How does a small protein grip the exposed edges of another protein's β-strands? Backbone groups there need hydrogen-bond partners, while neighbouring side chains mix greasy patches with charges. The target here is a PLAT domain-containing protein from Cellvibrionales, and the binder is a 73-residue minibinder. All structures and binding effects below are computed, not measured.

Target sequence: MDKFLITSSSSNEQFIFSQRDGEFFRFEVVGEAIRATGKVSTYTDEFGIANLFTKVSELESTWDGAESWKSLEGEFEITLTCNSTGHVTIQVKLTQWNGGSEDWHIIVHLNTELGQLQKVAGEARAFFSA

Starting binder: MPRIRVSVRLRSLRSLELTSDKLRLVSNNGMIVELFPSDSSVYEVYLDDGEAYRLVRRDGSVRLEPDDRARRR

Structure prediction before any mutation:
């Protein structure tokens, strides 16, 4: 089972995507301050995360606003923003819902650089198309 | 702004455990979160709609304490 890792440029956290099984994958954040894991469905949009990274990598420049992907049931959302100096923030929100109300969420940020996005996008495509 | 925020309703937890080195949360649906002591610039923990806490190490163990500084943000 292939893994897709995103390593922070400014902290010791990593995002780990692993264990693809049909529409599901495991998401994990690991570092000195936190370890968290959740199961995510890609139902109806299997390549959405890979397409997100591909989209921002093809800009080849900074951008305004947020680019994001959200799972159909809302348990996972990944959002990419970029400041004017090419620092990219990757935010993941994991949420558990109970009948339309939220039981919990986690928000974790890590940083990378504009110049890393093509590599990240290639690795995302490799993971999600396998 | 902290890099990590955890917000959880206590009723959604199967367990909340403070050990010698971490806070371990297991949700009713099986998600696992482990937090290790660090300064408040790294993470914030919120319980039951806006009650903010910090994770501190005291006497060889880990404790949750109210974080008045986080409430004022």
């Amino acid at each position: 089972m292939d893994k897709f890792l995103i390593t922070s440029s400014s902290s010791n956290e990593q995002f780990i995507f692993s264990q693809r099984d049909g529409e599901f994958f495991r998401f994990e954040v690991v570092g000195e301050a936190i370890r968290a894991t959740g199961k995510v469905s890609t139902y109806t949009d299997e390549f959405g995360i890979a397409n997100l990274f591909t989209k921002v990598s093809e800009l080849e420049s900074t951008w305004d606003g947020a680019e994001s992907w959200k799972s159909l049931e809302g348990e996972f959302e990944i959002t990419l923003t970029c400041n004017s100096t090419g620092h990219v923030t990757i935010q993941v929100k994991l949420t558990q819902w109970n009948g339309g109300s939220e039981d919990w969420h986690i928000i974790v940020h890590l940083n990378t650089e504009l110049g890393q996005l093509q590599k990240v996008a290639g690795e995302a495509r490799a993971f999600f198309s396998a | 702004m902290p890099r990590i925020r955890v917000s959880v309703r206590l009723r959604s937890l199967r367990s909340l455990e403070l050990t010698s080195d971490k806070l371990r949360l297991v949700s009713n649906n099986g998600m696992i979160v482990e937090l290790f002591p660090s300064d408040s610039s790294v993470y914030e923990v919120y319980l039951d709609d806006g009650e903010a806490y910090r994770l501190v190490r005291r006497d060889g163990s880990v404790r949750l304490e109210p974080d008045d500084r986080a409430r004022r943000r």

Target residues are always marked as such; all other residues, and all mutations, belong to the binder. Initially, binder strand 1 pairs with target His105, Ile107 and His109, and strand 4 with target Arg35 and Thr37. Each variant is built on the incumbent, the best design so far, and its mutations are kept only if it takes over.

Problem: What is the predicted consequence of S12N/I32M/E34Y/Y43E for target engagement?

Solution: Probably much weaker engagement. In the incumbent, Ile32 and Glu34 pair with the target backbone, while Ser12 and Tyr43 touch target Asp103 and Ala33. The variant cannot be placed reliably, so no single mutation can be blamed.

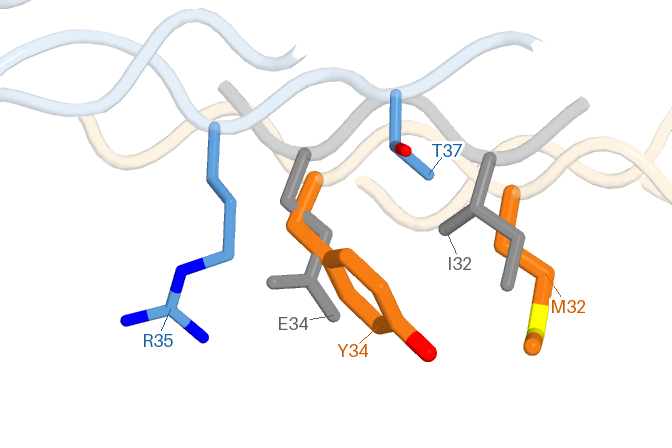
E34Y and I32M are laid onto the incumbent's pose near target Arg35 and Thr37, with old side chains gray, new ones orange and target residues blue. Throughout, dashed lines are the polar contacts of just the one model drawn; the text follows the consensus of the predictions, so the two can differ.

Problem: Is binding lost with P2M/S27Y/F36L?

Solution: Yes, predicted binding declines sharply, and no dependable complex emerges. Pro2 only grazes the target, but Ser27 hydrogen-bonds to target Gln96 and Phe36 covers target Glu32, Ala33 and Ile34. Crowding at 27 or losing the ring at 36 may be responsible.

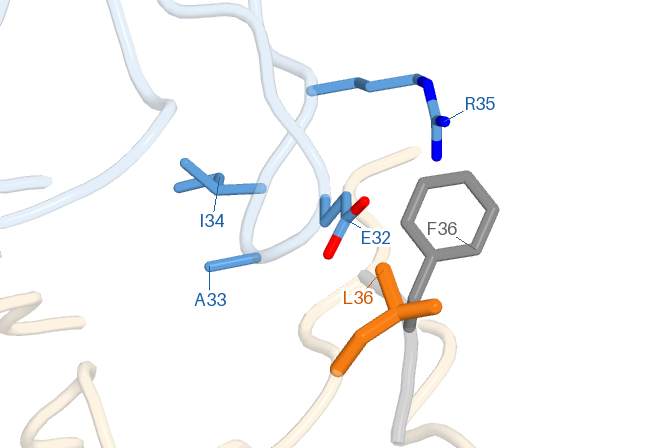
F36L is shown beside target Glu32 through Arg35.

Problem: Does S7R/N29S/Y43A/E51R bind the target less well than the incumbent?

Solution: Yes, far less well in the model. Positions 7 and 29 keep their hydrogen bonds, and 51 stays outside the interface. Ala43 gives up target Ala33, and the unmutated Arg3 loses its links to target Glu13 and His109.

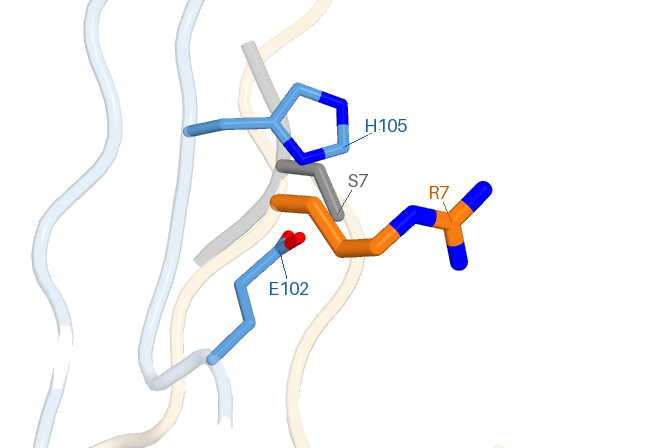
S7R is shown with target Glu102 and His105.

Problem: Should I prioritize V8A/N29I/E34A/L35Q when choosing which binders to make?

Solution: No, deprioritize it; expected binding falls steeply. Val8 and Leu35 ordinarily rest against target Trp104 and Ile34. Shrinking one and making the other polar plausibly erodes hydrophobic packing, although the new geometry is uncertain.

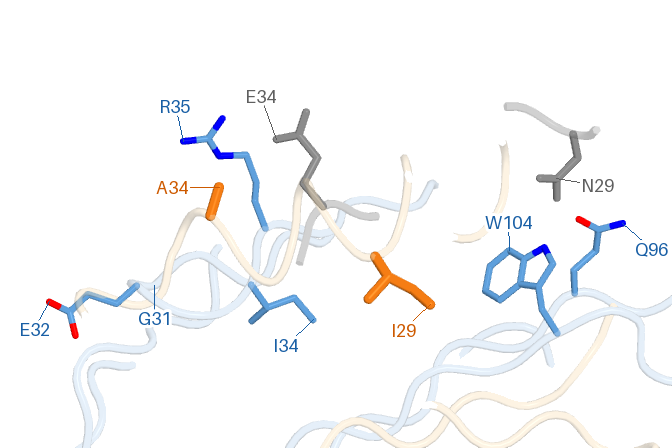
E34A and N29I are overlaid on the incumbent's pose near target Arg35 and Gln96.

Problem: Does S7R/S12A/N29G strengthen the binder's hold on the target?

Solution: No, predicted binding gets weaker. Arg7 and Ala12 preserve contacts with target His105 and Asp103, and Gly29 bonds to target Gln96 through its backbone. Arg3 loses backbone pairing with target His109, but the local changes offer little explanation.

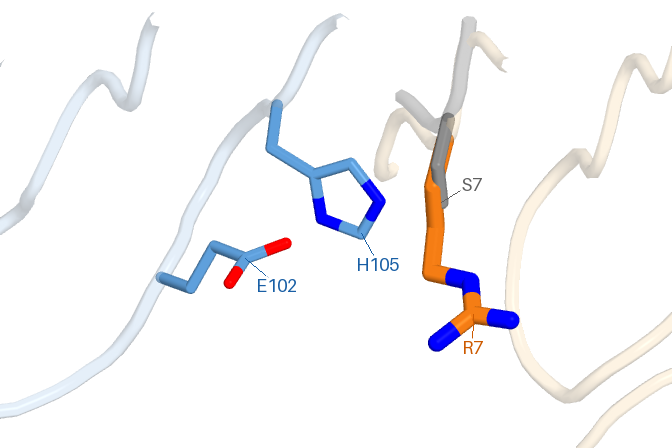
S7R appears beside target Glu102 and His105.

Problem: Does S7A/E34D/L35E weaken or strengthen association with the target?

Solution: It greatly weakens the modelled association, leaving no trustworthy pose. Ser7 and Glu34 normally pair with the target backbone. Aspartate is a poor strand former, and Glu35 puts a charge where leucine meets target Ile34; either could hurt.

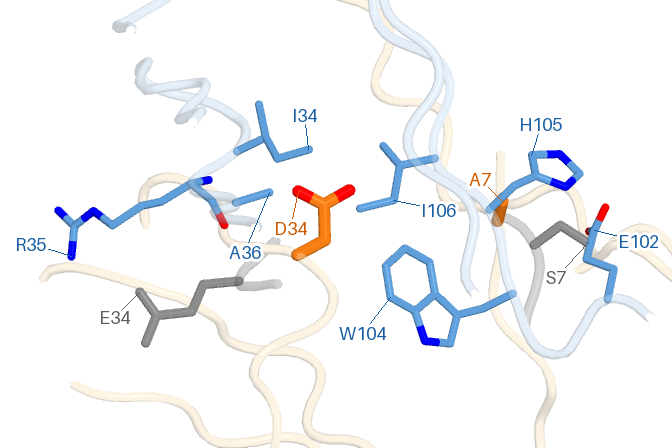
S7A and E34D are overlaid on the incumbent's pose near target His105 and Arg35.

Problem: What should L25I/I32S/S38N/R57F do to target engagement?

Solution: Weaker engagement is predicted. Ile25 gains target Trp104, Ser32 retains backbone pairing with target Thr37, and positions 38 and 57 contribute little or no contact. However, the binder shifts and Arg3 releases target Glu13 and His109, perhaps outweighing the gains.

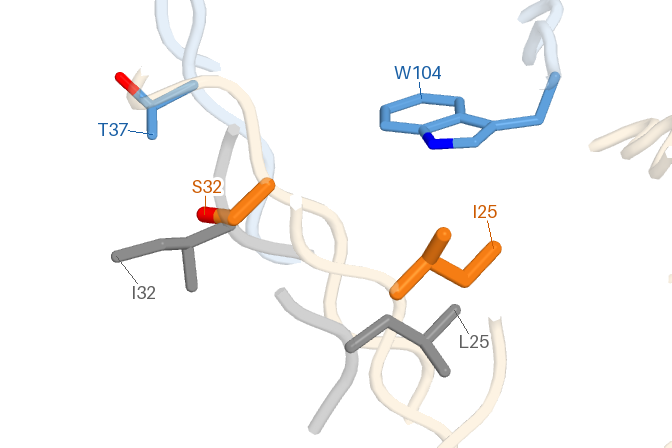
I32S and L25I are shown with target Thr37 and Trp104.

Problem: Is binding lost with S7V/N29S/E34W/Y43D?

Solution: Yes, computed binding declines greatly. Trp34 removes a negative charge beside target Arg35, and Asp43 replaces the ring lying against target Ala33. Without a reliable structure, both remain only suspects.

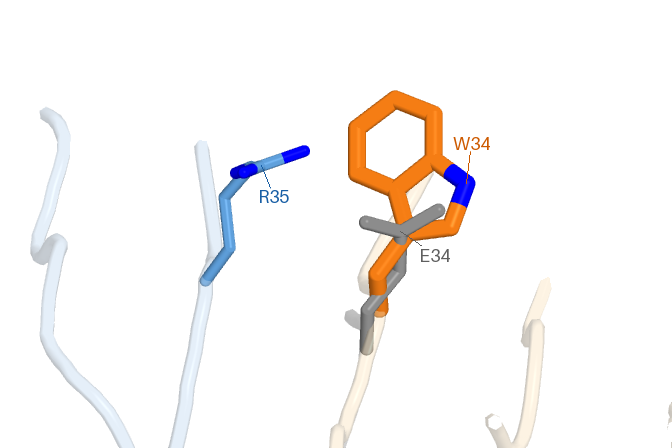
E34W is overlaid on the incumbent's pose beside target Arg35.

Problem: Does P2I/I4L/M31F bind less well than the incumbent?

Solution: Yes, it is predicted to bind less well. Ile2 reaches target Glu13, and the larger Phe31 adds target Gly38 and Glu75 to its neighbours. Yet Leu4 loses target Val108 and Arg3 loses its bonds, suggesting that extra loop packing cannot offset a loosened strand 1.

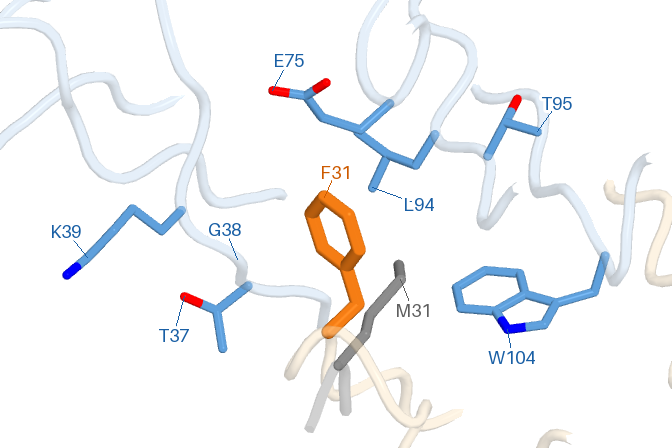
M31F is shown among target Gly38, Glu75, Leu94 and Trp104.

Problem: Should I prioritize making S7R/N29D/Y43A/S61E?

Solution: No, predicted binding falls. Arg7 keeps target His105 and position 61 stays out of contact, but Asp29 drops the hydrogen bond to target Gln96 and Ala43 leaves target Ala33. Ser27, Met31 and Ile32 also shed contacts, so the cost may be distributed.

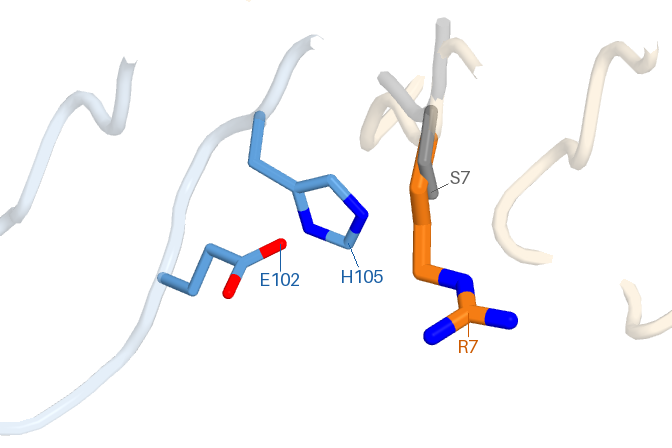
S7R is drawn near target Glu102 and His105.

Problem: Does V8E/R9Y/S12Y strengthen the binder's grip?

Solution: No, modelled binding gets much weaker, with no credible docking. Glu8 puts a carboxylate where valine meets target Trp104, which is probably costly to bury. The tyrosines also replace loop residues that lie against target Asp103.

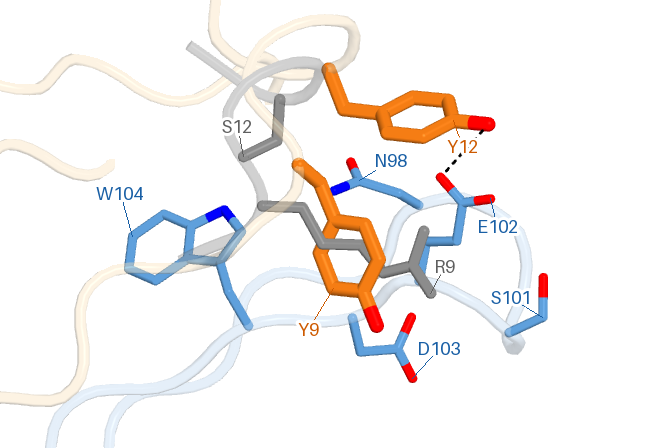
R9Y and S12Y are shown near target Glu102, Asp103 and Trp104.

Problem: Does R5W/V8E/M31E/F36M weaken or strengthen the association?

Solution: It weakens it severely in the prediction. Val8 and Met31 both contact target Trp104 in the incumbent, so two acids there probably suit the patch poorly. The pose is unresolved, and the other mutations may contribute.

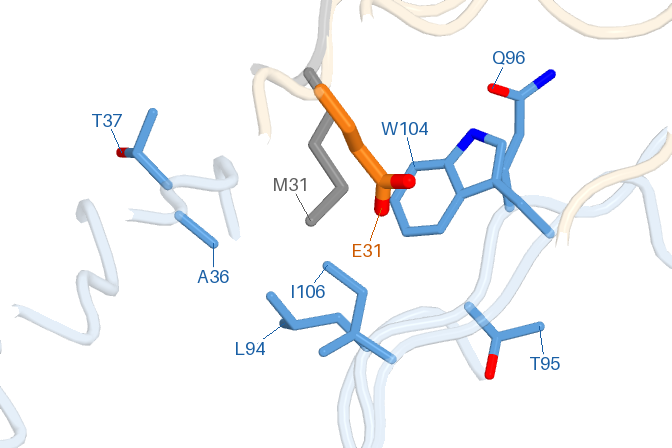
M31E is overlaid on the incumbent's pose near target Leu94, Trp104 and Ile106.

Problem: What is the expected effect of R3G/E34R/L35I on engagement?

Solution: Probably far weaker engagement. Glycine cannot reproduce the salt bridge from Arg3 to target Glu13, and Arg34 would bring a like charge toward target Arg35. These are inferences, since the variant has no well-defined placement.

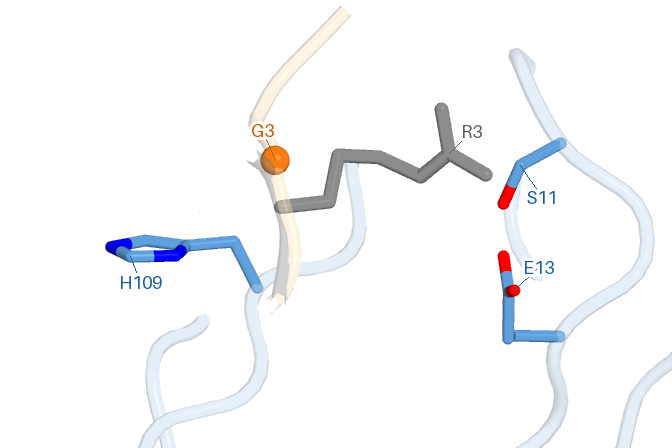
R3G is overlaid on the incumbent's pose near target Ser11, Glu13 and His109.

Problem: Is binding lost with R3S/V8L/F36T?

Solution: Yes, predicted binding drops heavily. The mutations remove the charge facing target Glu13, reshape the partner of target Trp104 and delete the ring beside target Ile34. No convincing complex remains to separate these effects.

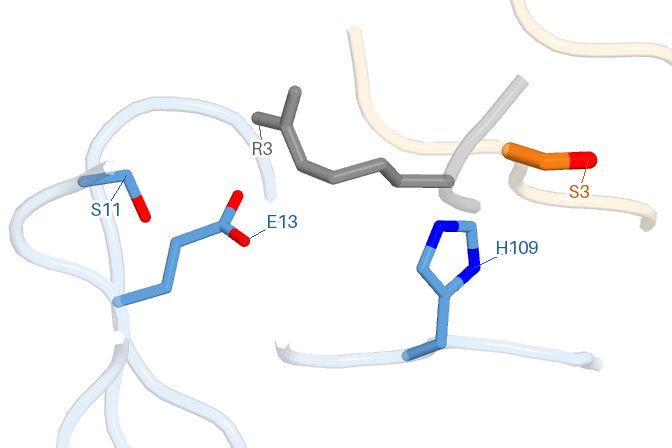
R3S is shown with target Ser11, Glu13 and His109.

Problem: Does R5M/L35A/F36I bind less well than the incumbent?

Solution: Yes, much less well by computation, and its position is uncertain. Arg5 pairs through its backbone, which methionine could also do. Leu35 and Phe36 both cover target Ile34, so trimming them is the likelier cause.

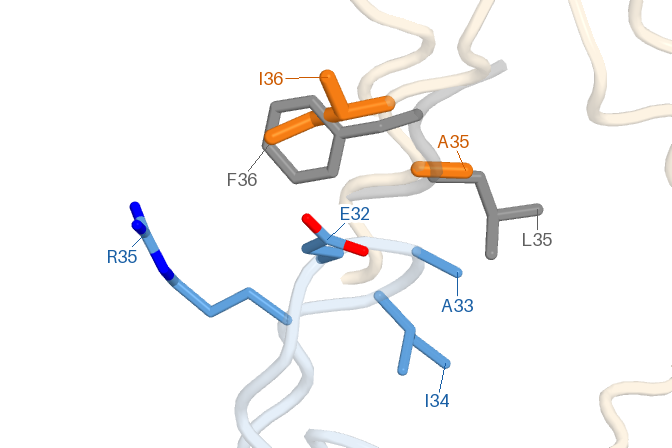
F36I and L35A are overlaid on the incumbent's pose beside target Glu32 through Arg35.

Problem: Should I prioritize making R5E/M31L/Y43S?

Solution: Yes, prioritize it; predicted binding rises, and this variant becomes the incumbent. On strand 1, Glu5 keeps the backbone pairing with target Ile107, now also packs against it, and hydrogen-bonds to target His105. A carboxylate can accept a hydrogen bond from histidine, so it may fit here better than arginine. Ser38 also gains a hydrogen bond to target Glu32.

Meanwhile, Leu31 keeps target Trp104 but loses target Leu94, and Ser43 only skims target Ala33. Arg3 loses its salt bridge, and both Arg3 and Ile32 lose backbone pairing, so those contacts appear dispensable here. No single mutation can claim the gain.

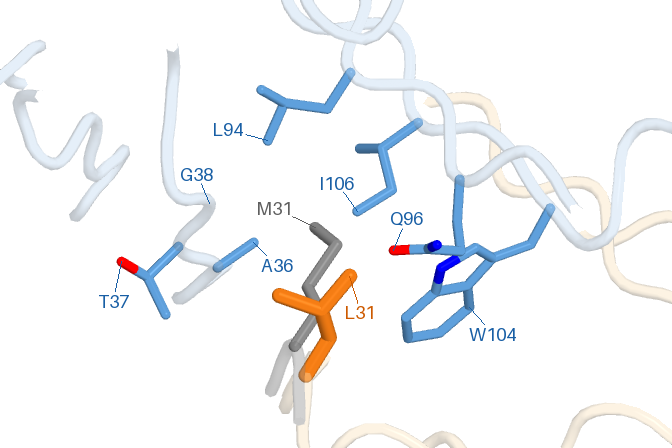
M31L is shown among target Leu94, Gln96, Trp104 and Ile106.

Problem: Does S7R/S12A/N29G/R69E strengthen the binder's hold?

Solution: Yes, it strengthens predicted binding, and all four mutations are carried forward. Arg7 and Ala12 retain target His105 and Asp103, while Gly29 lets go of target Gln96. Leu31 leaves target Trp104 as Ile32 settles against target Trp104 and Ile106, possibly covering that hydrophobic patch better.

The first three mutations scored a predicted loss together in the starting design. The difference must involve the new background or R69E, a helix mutation with no steady target contact; the contacts do not settle which.

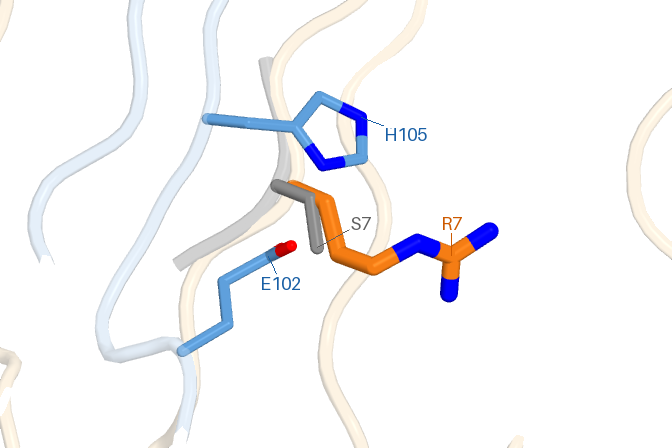
S7R is shown next to target Glu102 and His105.

Problem: Does I32V/S38D/S41R/L47I weaken or strengthen the association?

Solution: It weakens the predicted association. The shorter Val32 pairs with target Thr37 but abandons target Trp104 and Ile106. Asp38 loses the hydrogen bond to target Glu32, perhaps through charge repulsion, and Ser40 loses its own. Arg41 and Ile47 make no lasting contact. Restored backbone pairing at Arg3 is not enough to compensate.

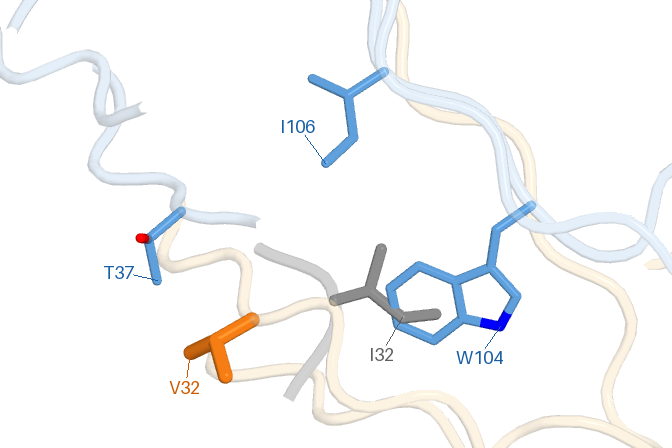
I32V is shown with target Thr37, Trp104 and Ile106.

Problem: What is the predicted consequence of E5R/E34D/S38T for engagement?

Solution: Probably weaker engagement. Backbone pairing survives at 5 and 34, but Arg5 loses the hydrogen bond to target His105, Asp34 the salt bridge to target Arg35, and Thr38 the hydrogen bond to target Glu32. Reach and shape seem to matter even in conservative swaps, though the three effects are not isolated.

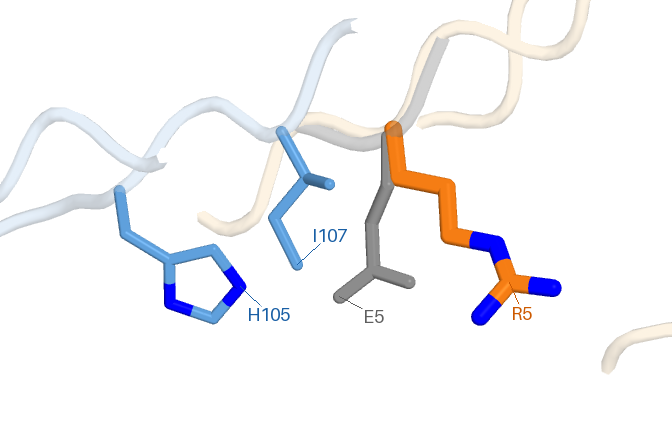
E5R is shown beside target His105 and Ile107.

The best design carries R5E/M31L/Y43S plus S7R/S12A/N29G/R69E. It is predicted to bind far better than the start, with a confidently modelled interface.

Final binder: MPRIEVRVRLRALRSLELTSDKLRLVSNGGLIVELFPSDSSVSEVYLDDGEAYRLVRRDGSVRLEPDDEARRR

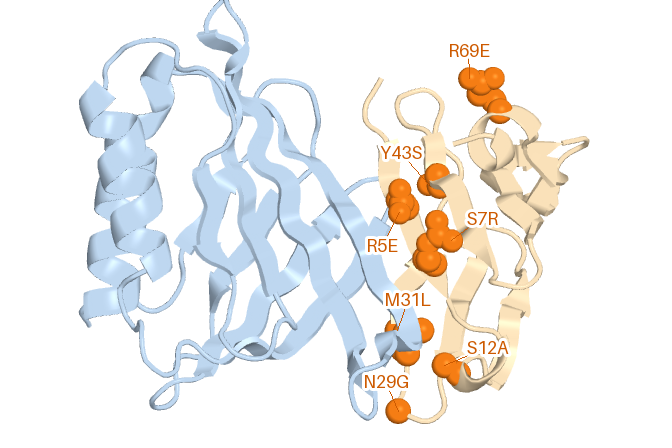
The final complex shows the target in pale blue and the binder in pale orange, with mutated side chains as orange spheres.

The predictions favor a binder that pairs with both target strand edges, through positions 5, 7 and 9 on one side and 34 and 36 on the other. Between them they favor hydrophobic side chains: Ile4, Val6, Val8, Ile32, Val33, Leu35 and Phe36 together cover target Ile34, Trp104, Ile106 and Val108.

Around that core, they favor matched polar partners: glutamate at 5 for target His105, glutamate at 34 for target Arg35, arginine at 11 for target Asp103, and serines at 38 and 40 for target Glu32. Because mutations come in groups, these preferences are inferred. With that caution, the predictions argue against charges at 8 or 35, losing the ring at 36, replacing Glu34 or Ser38, and shortening Ile32.